Designing a nanobody against a pentapeptide repeat protein

The target is a pentapeptide repeat-containing protein from Paracoccaceae: MNSRTAIIPSDGQPLRLERAFIRRTVLDGADLTEANLTRADMTGASARGANFKNTILNKTIMRGVDLTGALNITVDQLADALIDDTTILPNYIDRAAVERLQRARRGGLL

The starting binder is a 114-residue nanobody: QVQLQESGGGLVQAGGSLRLSCAASGSDSTFNIMGWYRQAPGKQREFVAISVSGVNLYAGSVKGRFTISRDNAKNTVYLQMNSLEPEDTAVYYCNVRDEDGSYWGQGTQVTVSA

Predicted complex (target, then binder):
Amino acid sequence: MNSRTAIIPSDGQPLRLERAFIRRTVLDGADLTEANLTRADMTGASARGANFKNTILNKTIMRGVDLTGALNITVDQLADALIDDTTILPNYIDRAAVERLQRARRGGLL
Amino acid sequence: QVQLQESGGGLVQAGGSLRLSCAASGSDSTFNIMGWYRQAPGKQREFVAISVSGVNLYAGSVKGRFTISRDNAKNTVYLQMNSLEPEDTAVYYCNVRDEDGSYWGQGTQVTVSA
């Protein structure tokens, strides 16, 4: 476990879930607000109705994740994540927009 | 072989408190995730809380009222439930997970009367 934030958070520090192993776990309705899920593995997890406001999804593995009804998740966040056609997106997210932004970001890294 | 023993359920009036415990035995395994789920009659099992990587995650419906904690020396996870409402009535199941799979307890009944 990364110990950079070993101080017990009681003061509004972000939830530190970098590289967390959360495969096939049911998190429906979870409050993930401001959580740092950088490089976390959520493969096959369920997060129906979960709140992703300001959640960091950089390189978060979200293949097979069910995001039906997820709250406050954005195209920008999803473009940072690793999703595929098995990832179920909430109805307000345009998958084509996510893919377009992913391509633009990949091209810009060249 | 992992075995889970839940305890602490019971009957309580609305506004009351209960503390659930779940002890894991039968393995030297360290569990990455320990948590609680619940199932009300006629409903699907739903997420309540998990402890993962030193961080606690809650369903929005219980955040601020329920507190998960764990004692690694006893391989035990707890759920402190305060300000209980009749809608919290359910069988509460302990769940632990490692890289190889997940394990479920038999459940403990929590009944909250108006």
């Amino acid at each position: 476990m990364n110990s950079r934030t070993a101080i017990i958070p009681s003061d509004g520090q972000p939830l530190r879930l970098e590289r967390a192993f959360i495969r096939r776990t049911v998190l429906d309705g979870a409050d993930l607000t401001e959580a740092n899920l950088t490089r976390a593995d959520m493969t096959g997890a369920s997060a129906r109705g979960a709140n992703f406001k300001n959640t960091i999804l950089n390189k978060t593995i979200m293949r097979g994740v069910d995001l039906t009804g997820a709250l406050n998740i954005t195209v920008d966040q999803l473009a940072d994540a690793l999703i595929d056609d098995t990832t179920i997106l909430p109805n307000y997210i345009d998958r084509a927009a996510v893919e377009r932004l992913q391509r633009a970001r990949r091209g810009g890294l060249l | 072989q992992v075995q889970l023993q839940e305890s602490g359920g019971g009957l309580v009036q609305a506004g009351g408190s209960l503390r659930l415990s779940c002890a894991a035995s039968g393995s030297d395994s360290t569990f990455n995730i320990m948590g609680w789920y619940r199932q009300a009659p006629g409903k699907q099992r739903e997420f309540v809380a998990i402890s993962v990587s030193g961080v606690n995650l809650y369903a929005g419906s219980v955040k601020g009222r329920f507190t998960i904690s764990r004692d690694n020396a006893k391989n035990t996870v707890y759920l402190q439930m305060n300000s209980l409402e009749p809608e919290d009535t359910a069988v509460y199941y302990c769940n632990v997970r490692d890289e190889d799979g997940s394990y479920w307890g038999q459940g403990t009944q929590v009944t909250v009367s108006a």

The site lies mainly in the target's loops from Leu15 to Leu32, which offer hydrophobic side chains, exposed backbone and a few charges. All three of the nanobody's CDR loops and part of its framework meet this surface. Below, target residues are always identified as such, and all others belong to the binder, numbered sequentially rather than by an antibody scheme.

Every structure and effect on binding here comes from computation, not experiment. Each variant is built on and compared with the baseline, the best design so far.

Problem: Is the p.Val55Pro + p.Arg97Ala variant predicted to bind less well than the baseline?

Solution: Yes, far less well, with no reliable binding position. In the baseline, Val55 rests on target Leu15, Arg16 and Leu17, while Arg97 hydrogen-bonds to target Thr25 and the backbone of target Arg24. Either change could be responsible.

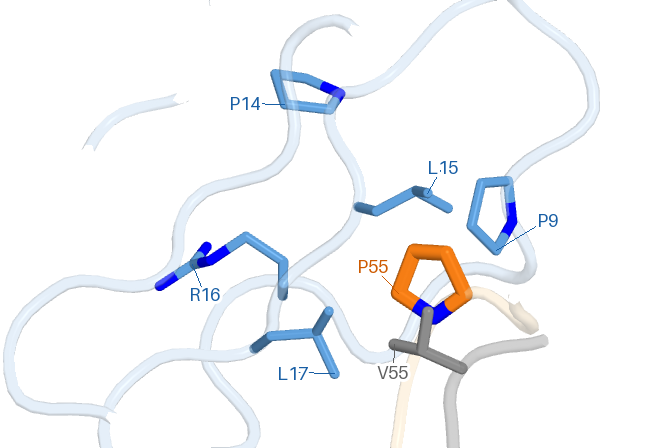
The p.Val55Pro change, overlaid on the earlier pose, with the old side chain gray, the new one orange and target Leu15, Arg16 and Leu17 blue. These views use one predicted model apiece and draw its polar contacts as dashes; some don't hold up in repeat predictions, and the text doesn't count them.

Problem: Does p.Ala59Trp undermine the baseline's modelled binding?

Solution: Yes, severely, and no convincing complex emerges. Ala59 in CDR2 only grazes target Gly29 and Ala30, so there may be too little room for tryptophan's double ring.

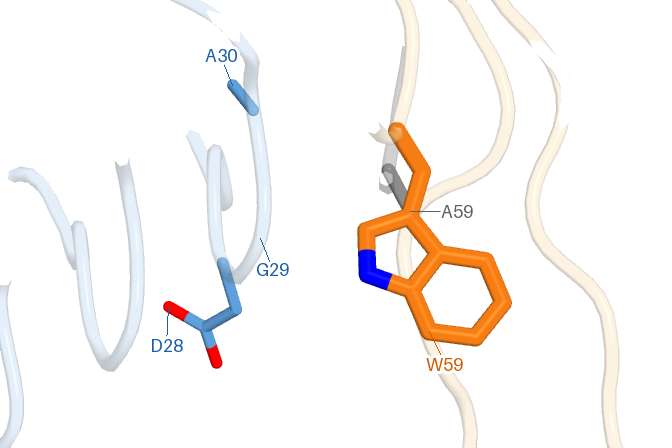
The p.Ala59Trp change beside target Asp28, Gly29 and Ala30.

Problem: If p.Leu57Phe + p.Tyr58Arg + p.Asp98Asn were made, would the binder lose grip?

Solution: Yes, its predicted grip loosens greatly. Leu57 normally lies against target Leu17 and Leu32, Tyr58 pairs backbones with target Asp31, and Asp98 brushes target Phe21. The variant cannot be placed reliably, leaving the cause open.

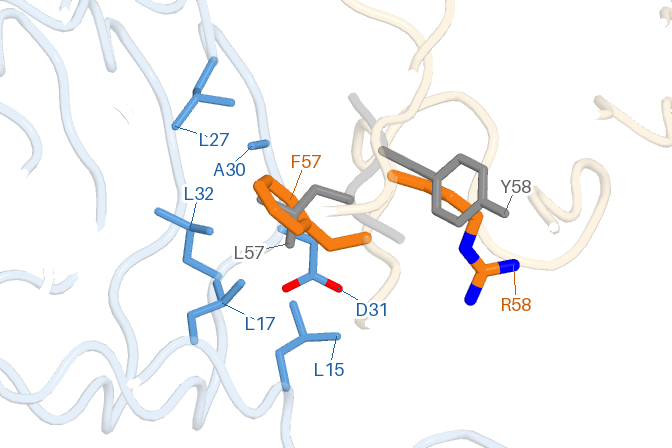
The p.Leu57Phe + p.Tyr58Arg changes near target Leu17, Asp31 and Leu32.

Problem: Would p.Ser53Pro + p.Val55Asp + p.Arg97Tyr make the binder better?

Solution: Probably not; it looks far worse, with no dependable bound structure. Ser53 has little contact to lose, but proline could distort CDR2, aspartate would put a charge beside target Leu15 and Leu17, and tyrosine may not replace Arg97's hydrogen bonds.

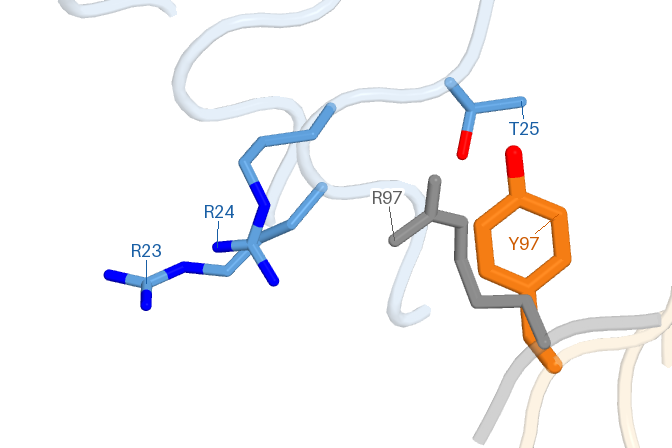
The p.Arg97Tyr change, overlaid on the earlier pose, near target Arg23, Arg24 and Thr25.

Problem: Is the p.Ser29Val + p.Leu57Ile variant expected to bind less well?

Solution: No, it is predicted to bind far better and becomes the baseline. Position 29 in CDR1 makes no lasting contact either way, and Ile57 meets target Leu17 and Leu32 just as leucine does. Isoleucine's branching near the backbone may fit better, but the contacts do not explain the gain or separate the changes.

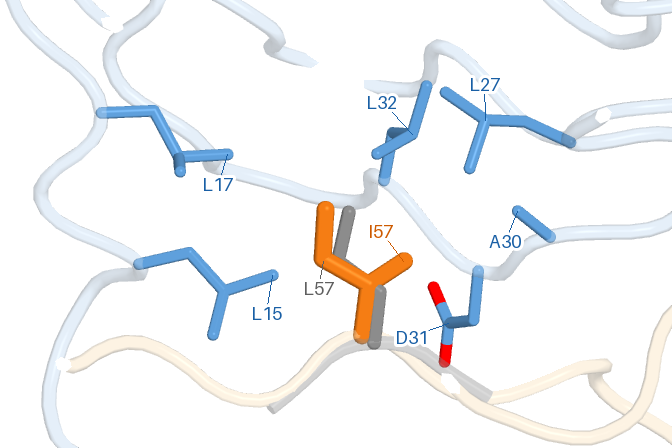
The p.Leu57Ile change among target Leu17, Leu27 and Leu32.

Problem: Does p.Asn32Phe + p.Ala59Tyr undermine what the new baseline does well?

Solution: Yes, predicted binding weakens. Tyr59 gains contact with target Asp28 and Gly29, but Phe32 loses asparagine's hydrogen bond to the backbone of target Phe21. A phenyl ring cannot form that bond, and the loss may outweigh the added packing.

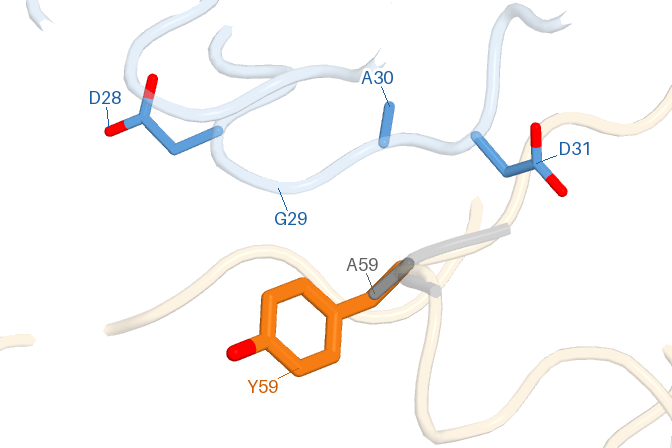
The p.Ala59Tyr change beside target Asp28 through Asp31.

Problem: Would a binder carrying p.Asn32Met + p.Val52Leu lose grip?

Solution: Yes, its grip is expected to loosen. Leu52 keeps valine's contact with target Ile22 and also reaches target Leu17. However, Met32 gives up the hydrogen bond to target Phe21, a recurring suspect, and Val55 slips off target Arg16.

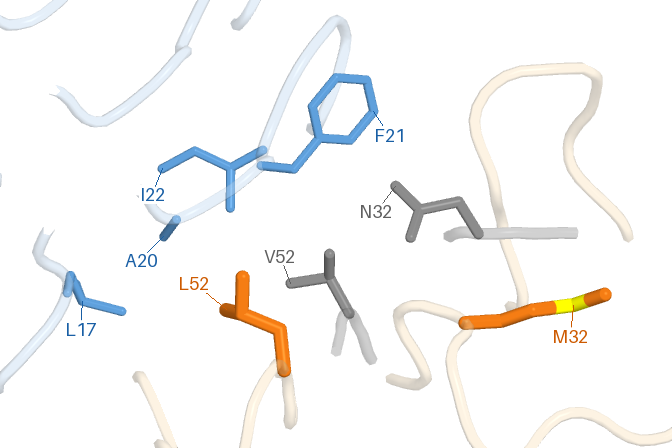
The p.Asn32Met + p.Val52Leu changes near target Leu17, Phe21 and Ile22.

Problem: Would p.Asn56Pro improve the binder?

Solution: Probably, yes; predicted binding improves, and the change is kept. Both residues only skim target Leu15, but Val52 now reaches target Leu17, while Val55 loses target Arg16. Proline restricts the backbone and may hold CDR2 in a useful shape.

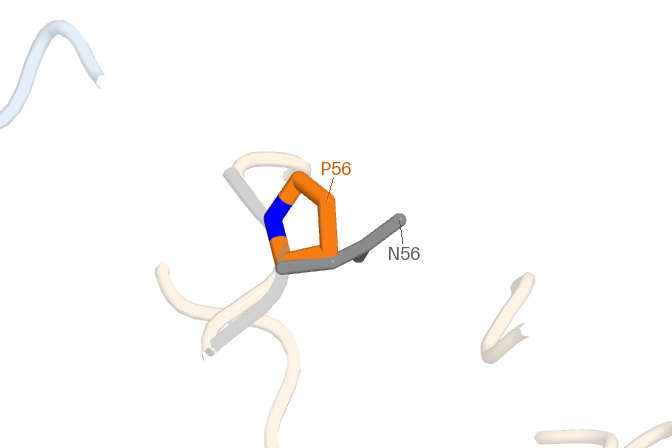
The p.Asn56Pro change, with no target residue close enough to draw.

Problem: Does the p.Tyr58Lys + p.Ala59Asn + p.Glu99Tyr variant bind less well in the model?

Solution: No, its computed binding is better, and all three changes join the baseline. Lys58 keeps the backbone bond to target Asp31 and adds a salt bridge to target Asp11, in a helix. Asn59 hydrogen-bonds to the backbone of target Asp28 and rests on target Gly29. Tyr99, like glutamate, lies against target Phe21, and Ile33 gains contact with target Ile22. Each change could contribute.

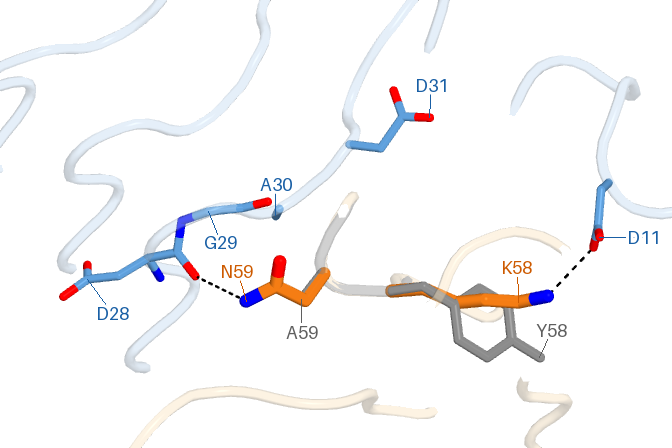
The p.Tyr58Lys + p.Ala59Asn changes with target Asp11, Asp28, Gly29 and Asp31.

Problem: Does p.Asn32Phe + p.Pro56Ile + p.Asp100Arg undermine the baseline?

Solution: Yes, predicted binding falls sharply despite new contacts from Phe47 and Arg97. Phe32 loses the bond to target Phe21, Ile33 leaves target Ile22, and Arg100 drops a faint contact with target Arg24. Ile56 still skims target Leu15 but lacks proline's rigidity, which may add to the cost.

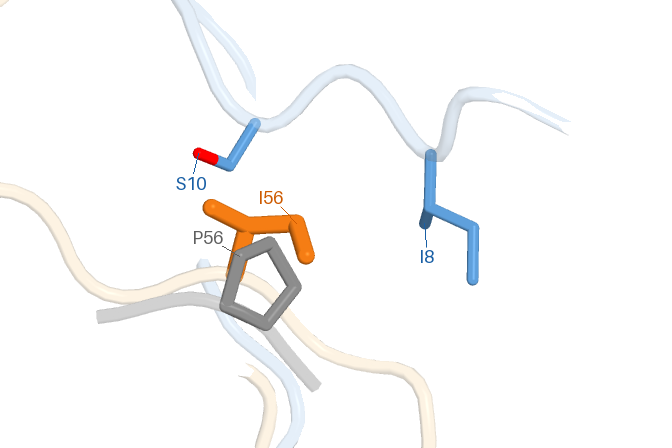
The p.Pro56Ile change near target Ile8 and Ser10.

Problem: If p.Pro56Asn + p.Lys58Tyr were made, would the binder lose grip?

Solution: Yes, its modelled grip becomes much looser. These reversions remove the salt bridge to target Asp11 and Val52's contact with target Leu17. A new bond from Arg97 to the backbone of target Arg23 apparently cannot compensate.

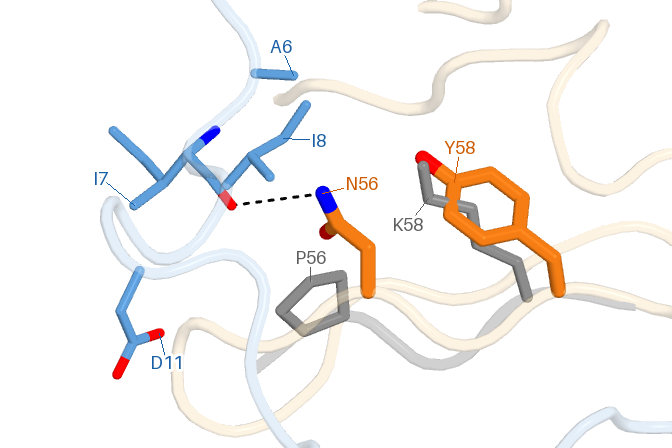
The p.Pro56Asn + p.Lys58Tyr changes near target Ile7, Ile8 and Asp11.

Problem: Would p.Val55Pro + p.Tyr99Glu + p.Gly101Ser make a better binder?

Solution: Probably not; the prediction is far worse. Pro55 retains valine's partners, Glu99 stays on target Phe21 and adds a backbone hydrogen bond to target Arg24, and position 101 remains uninvolved. Val52 trades target Leu17 for target Ile22, but the contacts do little to explain so large a drop.

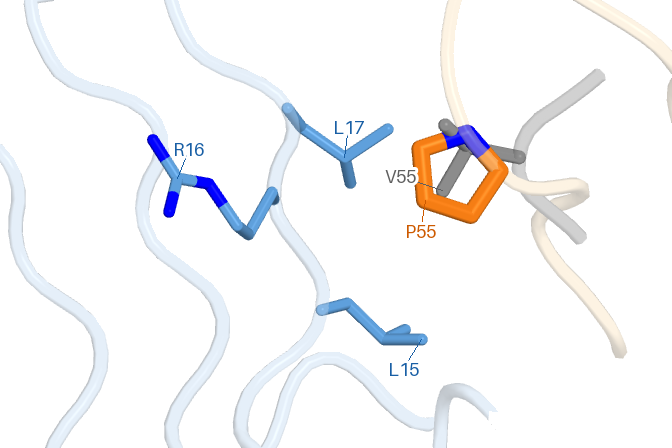
The p.Val55Pro change beside target Leu15, Arg16 and Leu17.

Problem: Is the p.Asn59Asp + p.Tyr99Met variant predicted to bind less well?

Solution: Yes, far less well, and the binder shifts position. Asp59 loses the bond to the backbone of target Asp28, and Met99 only brushes target Phe21. Aspartate lacks asparagine's hydrogen-bond donor and may be repelled by this acidic stretch, though losing the aromatic ring could also matter.

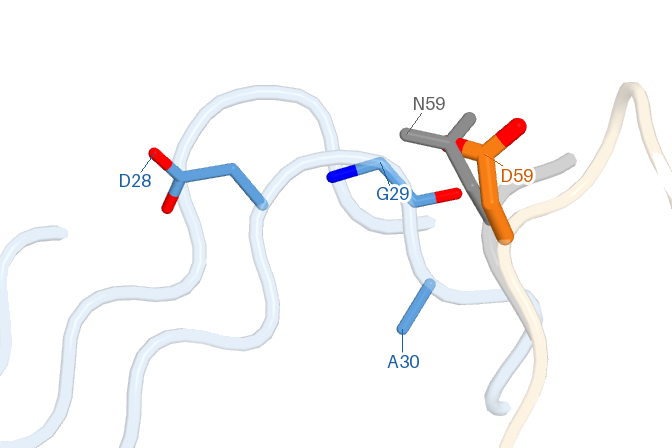
The p.Asn59Asp change beside target Asp28, Gly29 and Ala30.

Problem: Does p.Ile50Val + p.Val52Ala + p.Asn59Ile undermine the modelled interface?

Solution: Yes, badly, leaving no trustworthy complex. Ile50 and Val52 normally cover target Leu27 and Leu17, respectively, so smaller side chains may leave gaps. Isoleucine also cannot make Asn59's side-chain hydrogen bond.

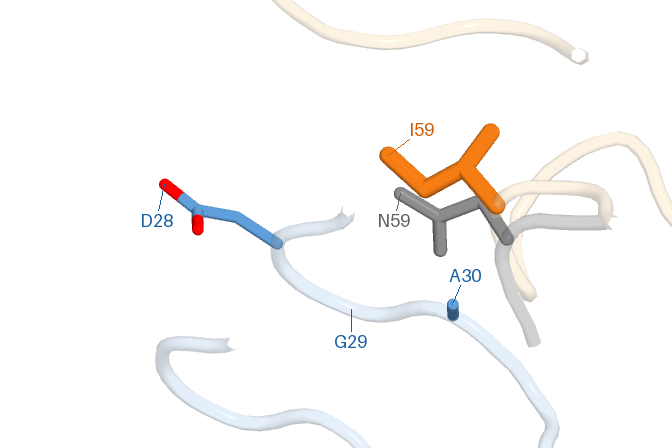
The p.Asn59Ile change near target Asp28, Gly29 and Ala30.

Problem: Would p.Ile33Glu + p.Val52Leu + p.Ile57Leu loosen the binder's grip?

Solution: Yes, the predicted loss is large. Position 33 swaps hydrophobic contact with target Ile22 for packing and a hydrogen bond at target Thr25, while Leu52 picks up target Ile22. Leu57 keeps target Leu32 but leaves target Leu17 for target Leu27 and Ala30. The new charge or the rearranged packing could be to blame.

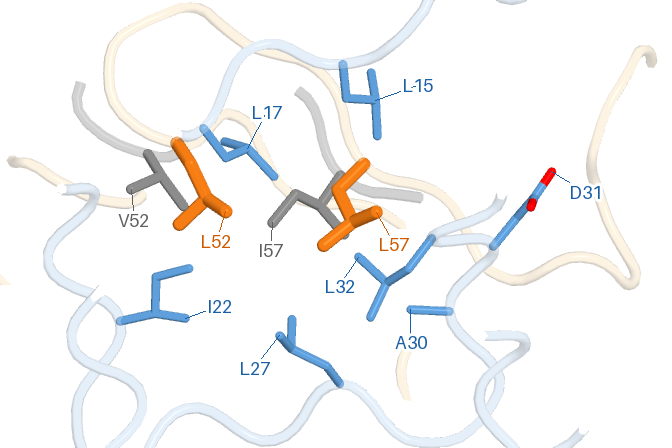
The p.Val52Leu + p.Ile57Leu changes among target Leu17, Ile22, Leu27 and Leu32.

Problem: Would p.Ser53Gly + p.Arg97Ala make the binder better?

Solution: Probably not; predicted binding is about the same, and the baseline stays. Position 53 has no lasting contact either way. Ala97 loses arginine's packing and hydrogen bond at target Arg24, and Ile33 and Val52 lose contacts too. Removing a positive charge from beside the target's arginine may offset these losses.

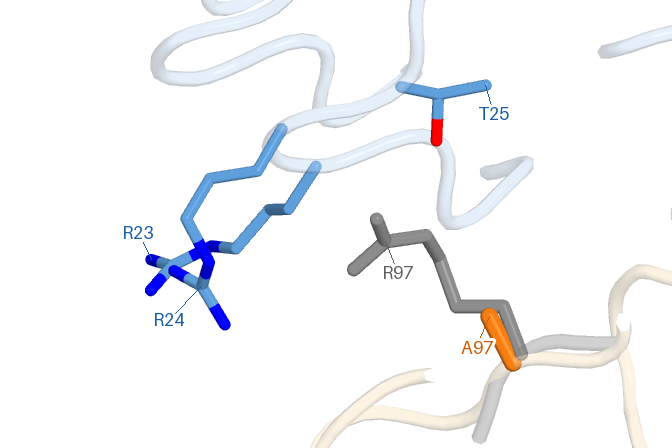
The p.Arg97Ala change near target Arg23, Arg24 and Thr25.

Problem: Is the p.Asn59Gly variant expected to bind less well?

Solution: Yes, its predicted binding is weaker. Glycine loses the bond to the backbone of target Asp28 and only grazes target Gly29. New contacts from Ile33, Phe47 and Ile57 do not make up the difference, suggesting that asparagine's side chain itself helps.

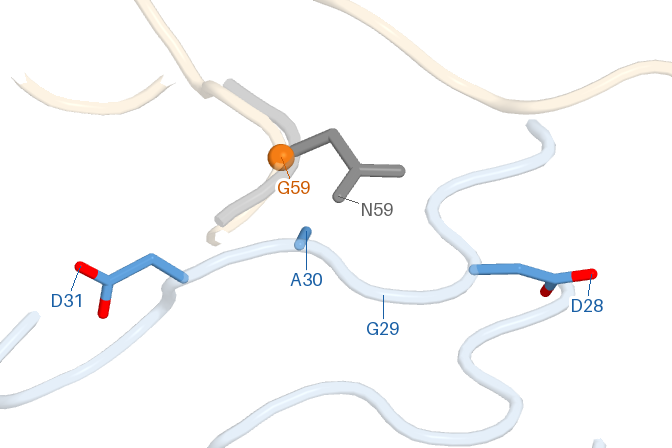
The p.Asn59Gly change beside target Asp28 through Asp31.

The best design carries p.Ser29Val + p.Asn56Pro + p.Leu57Ile + p.Tyr58Lys + p.Ala59Asn + p.Glu99Tyr. It has a confidently modelled interface and is predicted to bind far better than the start.

Its sequence is: QVQLQESGGGLVQAGGSLRLSCAASGSDVTFNIMGWYRQAPGKQREFVAISVSGVPIKNGSVKGRFTISRDNAKNTVYLQMNSLEPEDTAVYYCNVRDYDGSYWGQGTQVTVSA

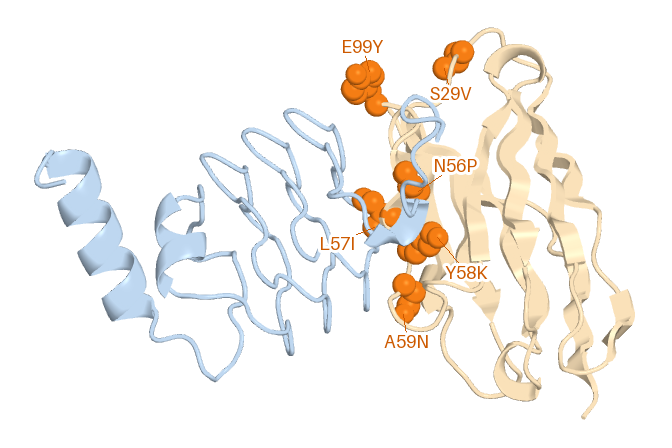
The final complex, with the target pale blue, the binder pale orange and side chains that differ from the start as orange spheres.

What does this target want? The predictions favor a CDR2 that covers the target's leucines with medium-sized hydrophobic side chains: Ile50, Val52, Val55 and Ile57, with Pro56 probably shaping the loop. They also favor well-placed polar groups, with Lys58 facing target Asp11, and Asn32 and Asn59 bonding to target backbone. Ile33 and the aromatic Tyr99 cover target Ile22 and Phe21. Of these preferences, only Pro56 and Asn59 are isolated by single changes. Framework residues Tyr37, Phe47, Gly60, Lys63 and Gly64 add packing and polar bonds but remain untested, while Arg97 appears dispensable.

The predictions argue against tryptophan or glycine at position 59. Less directly, through combined changes, they discourage aspartate or isoleucine there, hydrophobic replacements for Asn32, proline at 55, and acidic or smaller side chains against the target's hydrophobic patch.